# Minibinder variants against phosphatase nudJ

A loop tyrosine, followed in the chain by two glycines, marks this site on phosphatase nudJ from Bacilli.

Target sequence: MGKERGKVWLGAAGIVMNGNGEWLVVKKTYGGLKGKWSFPAGFVEPGERADEAAIREVAEETGIRTELSGMAGFRTGVLKGEISDNMALFLLRPLSDSQPVIPQEREIAEARWMTPHELSDSPDSSLLIHEIAGEAVDGGLPEVRGAWPGDIFGYTSYKFFFRKGGAGPDF

Starting minibinder, 66 residues: MEKMEFNEFLDRLLDYFVENGADKEKAERYLSEDAFYDYESYLSDGGFTFDELKEDLLDFFLKHVQ

Predicted starting complex, target first:
């Protein structure tokens, strides 16, 4: 079990941006993210798309309900030539800016809205946050609306994220 | 102090969990979720030592996961 999962991993993270330009970040109660700001994240589970996993993890960890805005990025690497370690990062927007932040008591010590500038300056930010907090994060790769590979493939759910040339003619 | 490689790090965490009564399948799932960040902390100056990290992770696991 663990050795097979240790060969290829897929996680999903949610970068939730509110109307004030702040990002939703958490500190875990345990482990290597104890005391560190990170995005809500977790493994993609069977039966869900990666963007659904990001939305689910945000809601589970912080109580914030969100909608998909786009795909921010994809972090991929190979540890020691043996483990493909992958994380899909999604841009999400809160369904309402008035939702209370409610940290999941067991796993999350603190959850709050912080600006990228505050996060970039913080020694408590995780490596991933430091790598992107100094960058402008726009709409990312949009969902290609209406994309469907055909009924014969048996998909029950499907999304495609792609930036078509320049302005993206169809979306 | 010499740092373990990632695979050895994870194997030793799992072994420690099982030695202390953890269900192996549940422990494997739990340790896999944040493995990169756990290892990053172990490698970092000012992060967890291995002994600190294994105890912290196990304590949460026994209280809330198993």
């Amino acid at each position: 079990m663990g050795k097979e999962r240790g060969k290829v991993w897929l996680g999903a993270a949610g970068i939730v941006m509110n109307g004030n330009g702040e990002w939703l970040v958490v500190k875990k109660t345990y482990g290597g993210l104890k005391g560190k700001w990170s995005f809500p994240a977790g493994f993609v589970e069977p039966g869900e798309r990666a963007d659904e996993a990001a939305i689910r993890e945000v809601a589970e960890e912080t109580g914030i309900r969100t909608e998909l805005s786009g795909m921010a990025g994809f972090r991929t690497g190979v540890l020691k030539g043996e483990i493909s370690d992958n994380m899909a990062l999604f841009l999400l927007r809160p369904l309402s800016d008035s939702q209370p932040v409610i940290p999941q008591e067991r796993e999350i010590a603190e959850a709050r809205w912080m600006t990228p500038h505050e996060l970039s300056d913080s020694p408590d930010s995780s490596l991933l946050i430091h790598e992107i907090a100094g960058e402008a994060v726009d709409g990312g790769l949009p969902e290609v609306r209406g994309a469907w590979p055909g009924d014969i493939f048996g998909y029950t759910s499907y999304k495609f994220f792609f930036r078509k040339g320049g302005a993206g003619p169809d979306f | 102090m010499e740092k373990m490689e990632f695979n050895e790090f994870l194997d030793r965490l799992l072994d420690y969990f099982v030695e202390n009564g953890a269900d192996k399948e549940k422990a494997e799932r739990y340790l896999s979720e944040d493995a990169f960040y756990d290892y990053e902390s172990y490698l970092s100056d000012g992060g967890f030592t291995f002994d600190e990290l294994k105890e912290d992770l196990l304590d949460f696991f026994l209280k809330h996961v198993q």

Nothing here is measured in the lab: the structures are predicted, and each effect is judged from the computed interface.

At the start, binder helices 2 and 3 meet the target loop running from Tyr30 to Lys34. Helix 2 also reaches target Lys28, Phe43 and Glu45, while helix 1 touches target Leu79. Each variant is made from, and compared with, the best design so far, called the working design.

## 1. Y30F

Y30F greatly improves the modelled interface and enters the working design. Binder position 30, in helix 2, rests against the target's own Tyr30 with either ring. Only the hydroxyl is removed, so the gain may come from sparing a polar group an unfavorable burial.

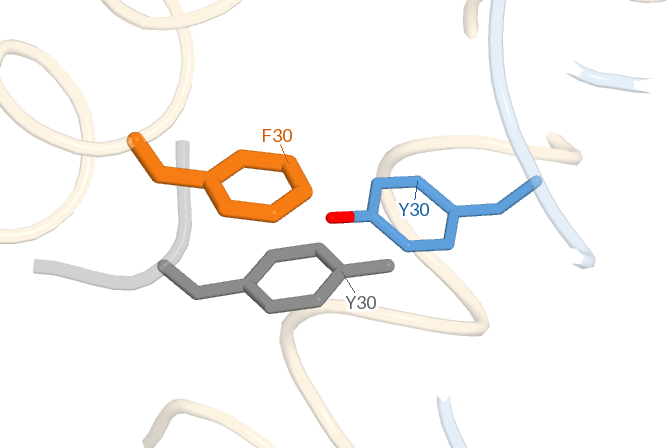
Y30F beside target Tyr30, with the old side chain in gray, the new one in orange and the target in blue. These views use one predicted model apiece and draw its polar contacts as dashes; the text counts only contacts that most of the models share.

## 2. F36K

F36K ranks far worse than the working design. Binder Phe36 in helix 2 lies against target Leu127, whereas the lysine variant cannot be placed reliably on the target. A charge is probably unwelcome beside this nonpolar side chain.

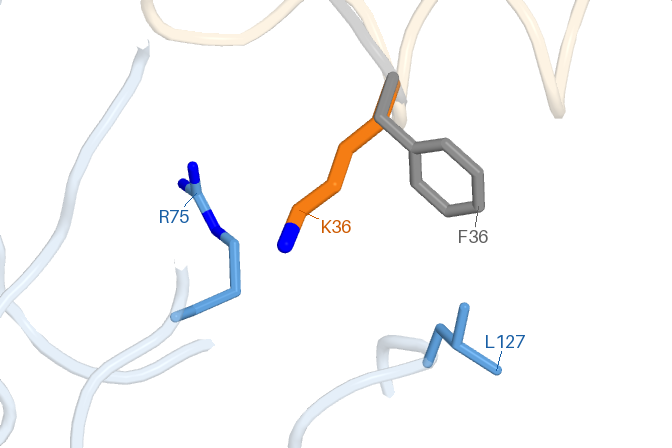
F36K laid onto the working design's pose, near target Arg75 and Leu127.

## 3. D38Q

With D38Q, the binder is predicted to bind much more weakly. Its Asp38, in helix 2, hydrogen bonds to the backbone of target Gly32. Glutamine is longer and neutral and may fail to reproduce that bond, though the variant's placement is too uncertain to tell.

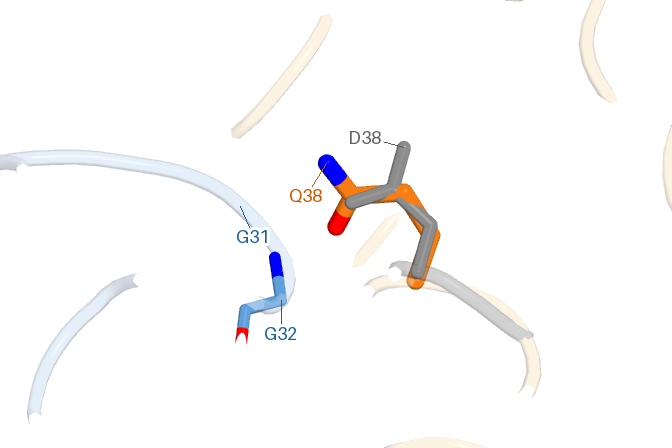
D38Q overlaid on the working design's pose, with target Gly31 and Gly32.

## 4. Y37V

Y37V scores far below the working design. Binder Tyr37 extends from helix 2 to target Leu33 and Ser126, and with valine no dependable binding arrangement emerges. The short, branched side chain presumably cannot span the space the ring fills.

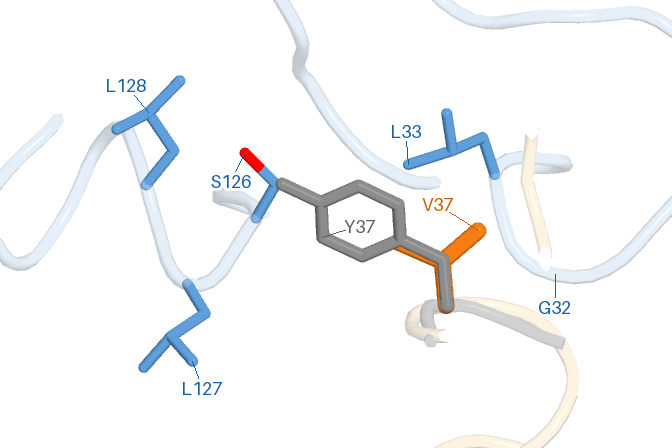
Y37V laid onto the working design's pose, among target Gly32, Leu33 and Ser126 to Leu128.

## 5. D38A

The modelled interface deteriorates sharply with D38A. Alanine has no side-chain group to bond with the backbone of target Gly32, and the binder's position becomes uncertain. Since a smaller residue fares badly too, glutamine's extra length is unlikely to be the whole explanation for D38Q.

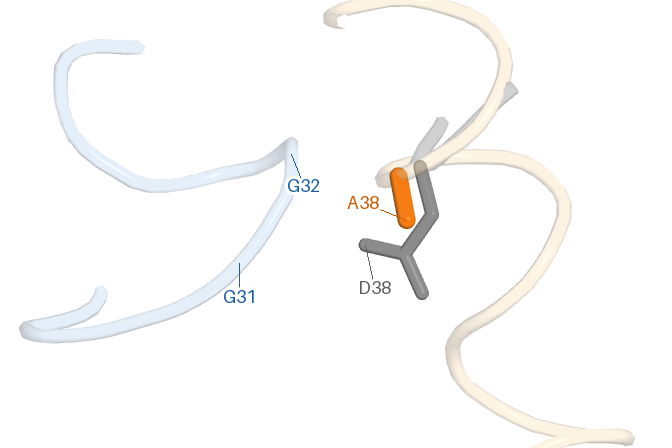
D38A superimposed on the working design's pose, beside target Gly31 and Gly32.

## 6. S32F

S32F ranks about level with the working design and is not kept. Binder Ser32 in helix 2 only grazes target Trp9, Leu79, Ile83 and Asp85, while phenylalanine settles against Trp9, Lys80 and Ile83. Binder Asp56 meanwhile loses its contact with target Tyr30, which may offset the added packing.

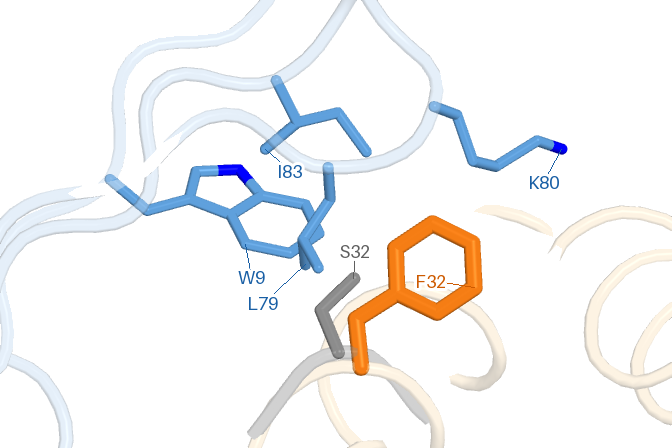
S32F with target Trp9, Leu79, Lys80 and Ile83.

## 7. A35I

A35I is expected to hurt binding. Neither alanine nor isoleucine at this helix 2 position keeps a consistent contact with the target. Elsewhere, Phe48 in a binder loop trades target Gly31 for Lys34. That hints at an indirect effect of the added bulk, but the contacts do not settle the cause.

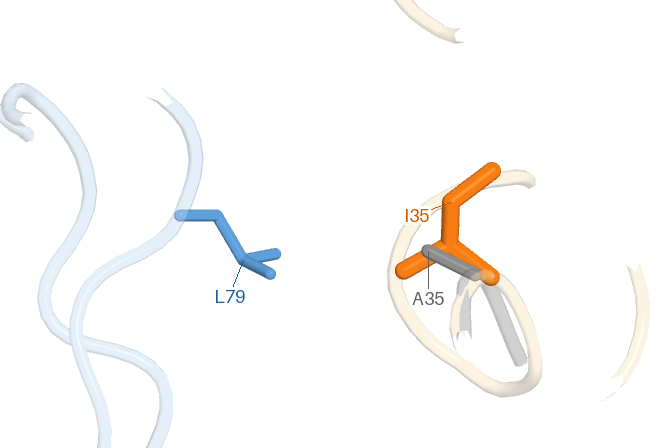
A35I shown with target Leu79.

## 8. D38T

The D38T variant ranks far worse. No trustworthy model of its complex results, so there is no sign that threonine's hydroxyl can take over the bond to target Gly32. Taken with glutamine and alanine, this suggests that the site depends on aspartate's particular reach and charge.

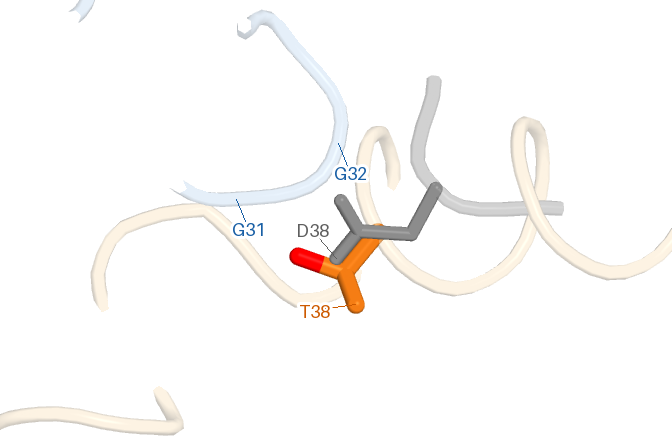
D38T next to target Gly31 and Gly32.

## 9. D11W

Predicted binding is much weaker with D11W. Binder Asp11 in helix 1 forms a salt bridge with target Lys80, while tryptophan finds no lasting partner. The bridge from binder Glu28 to target Lys7 also disappears, and binder Phe48 moves from target Gly31 to Lys34. The lost charge pairing is a likely cause.

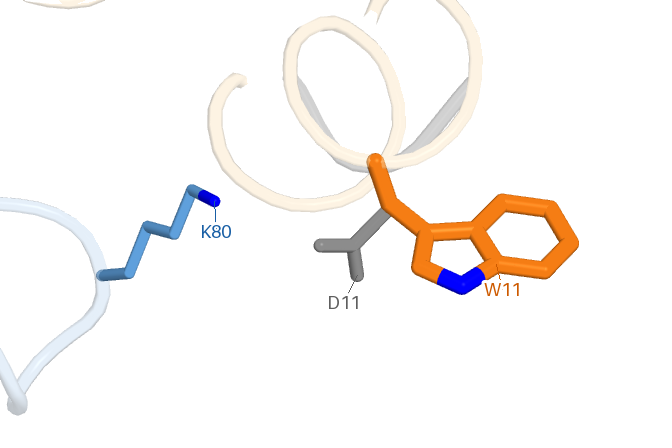
D11W near target Lys80.

## 10. F36I

F36I scores above the working design and is carried forward. Isoleucine only brushes target Leu127, which phenylalanine contacts more fully. However, binder Tyr37 now reaches target Gly32 and Leu127, and binder Asp34 meets target Leu33. A smaller residue may let its neighbors settle closer, provided it stays nonpolar, unlike the lysine of F36K.

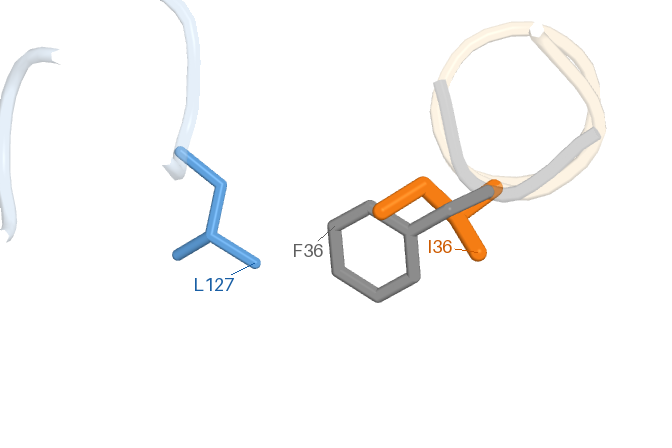
F36I beside target Leu127.

## 11. Y37E

Y37E makes the modelled interface deteriorate severely. Binder Tyr37 by now touches target Gly32, Leu33, Ser126 and Leu127, and the glutamate variant has no well-defined placement. Exchanging a broad ring for a carboxylate near two leucines probably costs packing and takes a charge out of water.

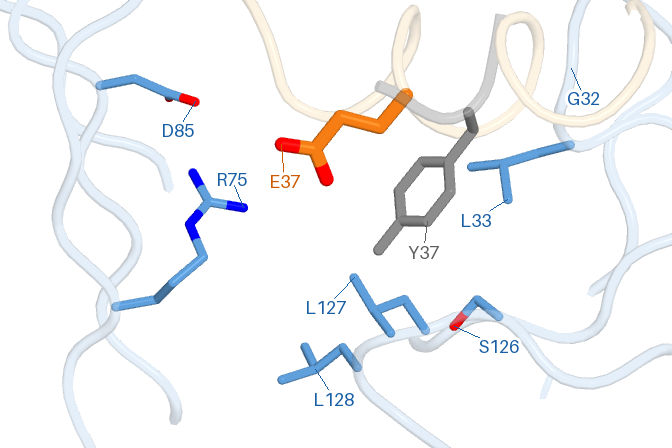
Y37E laid onto the working design's pose, with target residues including Gly32, Leu33, Ser126 and Leu127.

## 12. E28V

E28V ranks worse than the working design. Binder Glu28 in helix 2 pairs with target Lys7 and leans on Trp9, although it sits near the like charge of Glu82. Valine touches target Met1 instead, and the binder shifts.

In the new pose, binder Asn7 hydrogen bonds to target Glu82, and binder Ser32 and Ala35 meet target Phe43 and Trp9, respectively. Binder Asn7, Leu10 and Asp11 all let go of target Lys80. The new contacts apparently do not repay what is lost at the two lysines.

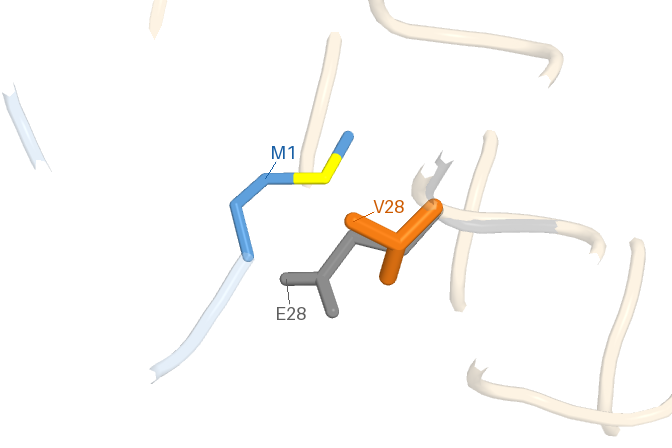
E28V near target Met1, with the old binder laid onto the new pose.

## 13. E33W

E33W leaves the ranking essentially unchanged, so glutamate stays. Binder Glu33 in helix 2 contacts target Phe43, while tryptophan also reaches Gly11, Ala41, Gly42 and Met87. The wider contact brings no clear benefit, perhaps because the bulky indole is awkward to fit.

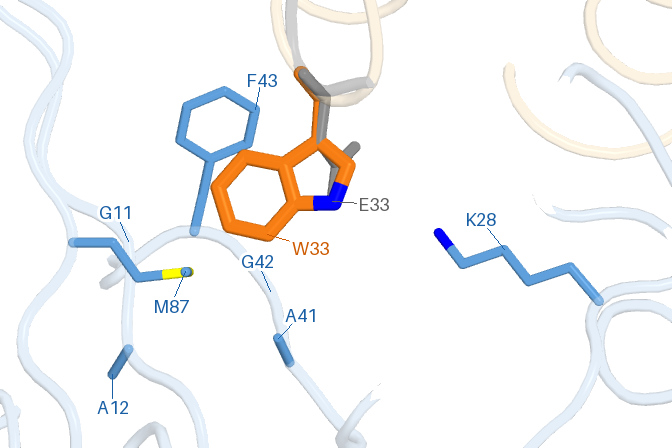
E33W among target residues including Gly11, Ala41, Gly42, Phe43 and Met87.

## 14. L53V

L53V is expected to hurt binding badly. Binder Leu53 in helix 3 lies over target Gly31, and with valine the complex is no longer predicted with confidence. Glycine has no side chain to meet a partner halfway, so valine may be too short. It also suits a helix less well than leucine.

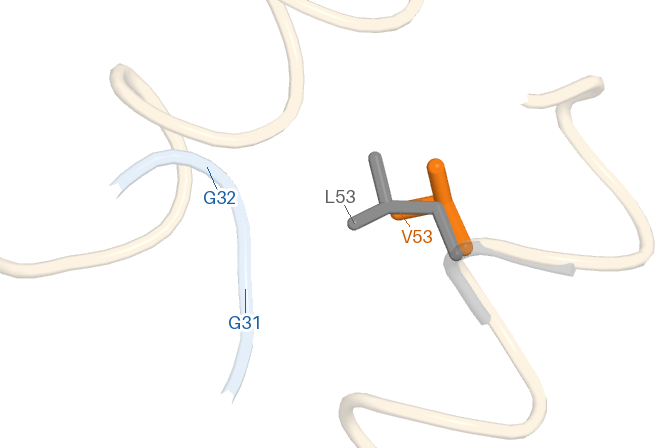
L53V overlaid on the working design's pose, by target Gly31 and Gly32.

## 15. D56E

The D56E variant scores far below the working design. Either acid at this helix 3 position touches target Tyr30, hydrogen bonds to the Gly31 backbone and forms a salt bridge with Lys34. The losses lie elsewhere: binder Tyr37 parts from target Leu127, and binder Leu57 from target Gly31. The extra methylene may preserve the local bonds at the expense of the surrounding fit.

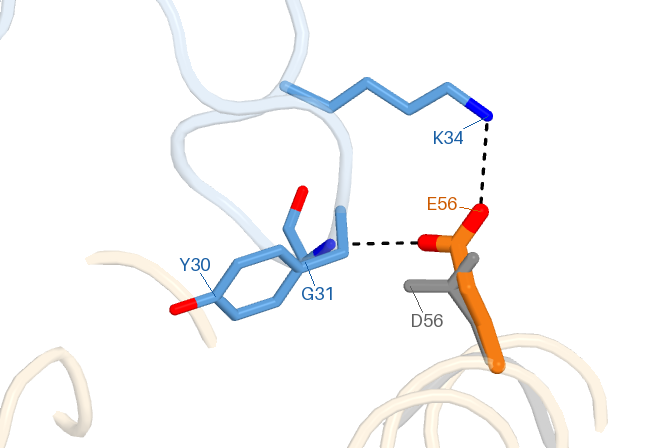
D56E with target Tyr30, Gly31 and Lys34.

## 16. Y37D

A binder carrying Y37D is predicted to bind far more weakly. Without the tyrosine that links target Gly32 and Leu33 to Ser126 and Leu127, its docking is uncertain. As with valine and glutamate, the missing ring is the likeliest reason, and the charge may add to the cost.

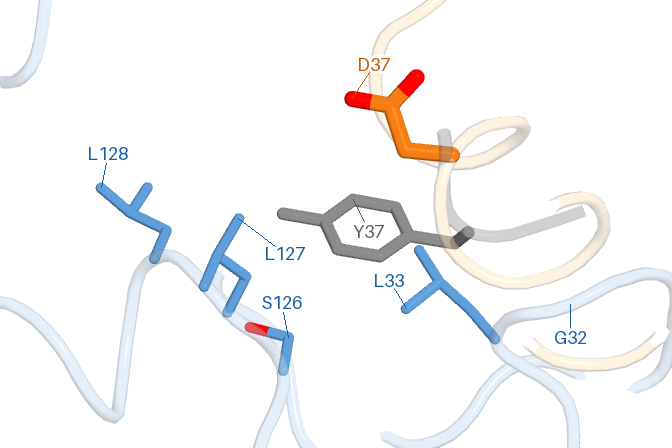
Y37D laid onto the working design's pose, among target Gly32, Leu33 and Ser126 to Leu128.

## 17. L10P

With L10P, the design ranks far worse. Binder Leu10 in helix 1 sits against target Lys80, and the proline variant yields no reliable complex. Proline lacks the backbone NH used in helical hydrogen bonding, so it may distort the helix as well as remove a contact.

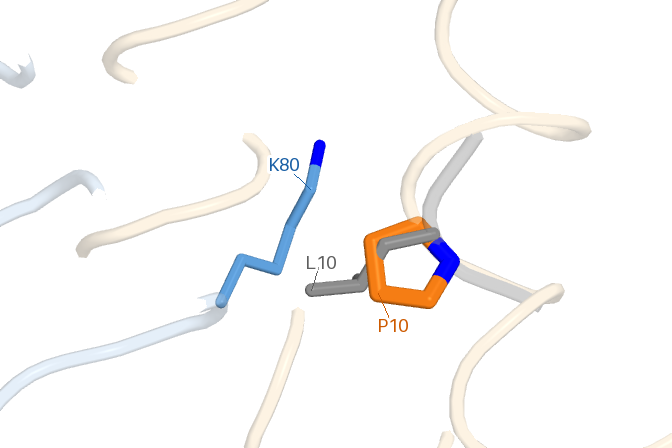
L10P superimposed on the working design's pose, near target Lys80.

## 18. E33F

E33F improves the modelled interface and joins the working design. Phenylalanine keeps glutamate's contact with target Phe43 and adds Ala41, Gly42 and Met87, although binder Asp34 loses touch with target Leu33. A ring seems to suit this largely nonpolar patch. Tryptophan reaches the same residues without a gain, so size and shape probably matter too.

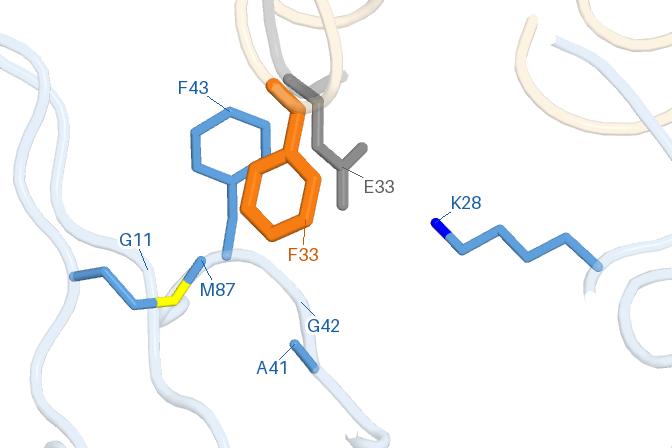
E33F among target Gly11, Lys28, Ala41, Gly42, Phe43 and Met87.

## What the predictions favor

The best design combines Y30F/E33F/F36I, all in helix 2, and ranks far better than the start, with a confidently predicted interface.

Final sequence: MEKMEFNEFLDRLLDYFVENGADKEKAERFLSFDAIYDYESYLSDGGFTFDELKEDLLDFFLKHVQ

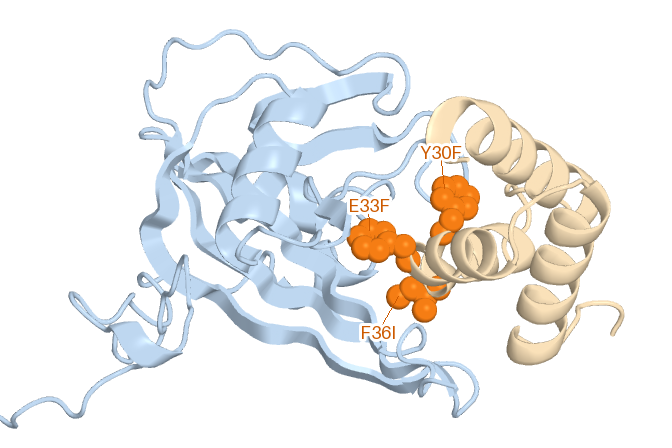
The whole final complex, with the target in pale blue, the binder in pale orange and the side chains that differ from the start as orange spheres.

The predictions favor a close fit around the target loop from Tyr30 to Lys34. Aspartates at binder positions 38 and 56 bond to its glycine backbone, and even glutamate is a poor substitute at 56. Binder Leu53 covers target Gly31, while binder Tyr37 bridges from the loop to target Ser126 and Leu127.

Along helix 2, the preference is for nonpolar side chains of suitable size: phenylalanine at 30 against target Tyr30, phenylalanine at 33 against target Phe43 and Met87, and isoleucine at 36 near target Leu127. The salt bridges from binder Asp11 and Glu28 to target Lys80 and Lys7 also appear worth keeping, as does binder Leu10.

In the binder, the predictions argue against lysine at 36, small or acidic residues at 37, replacing Asp38, shortening Leu53, isoleucine at 35 and proline at 10. Extra contact alone is not enough, since phenylalanine at 32 and tryptophan at 33 both add packing against the target without ranking better.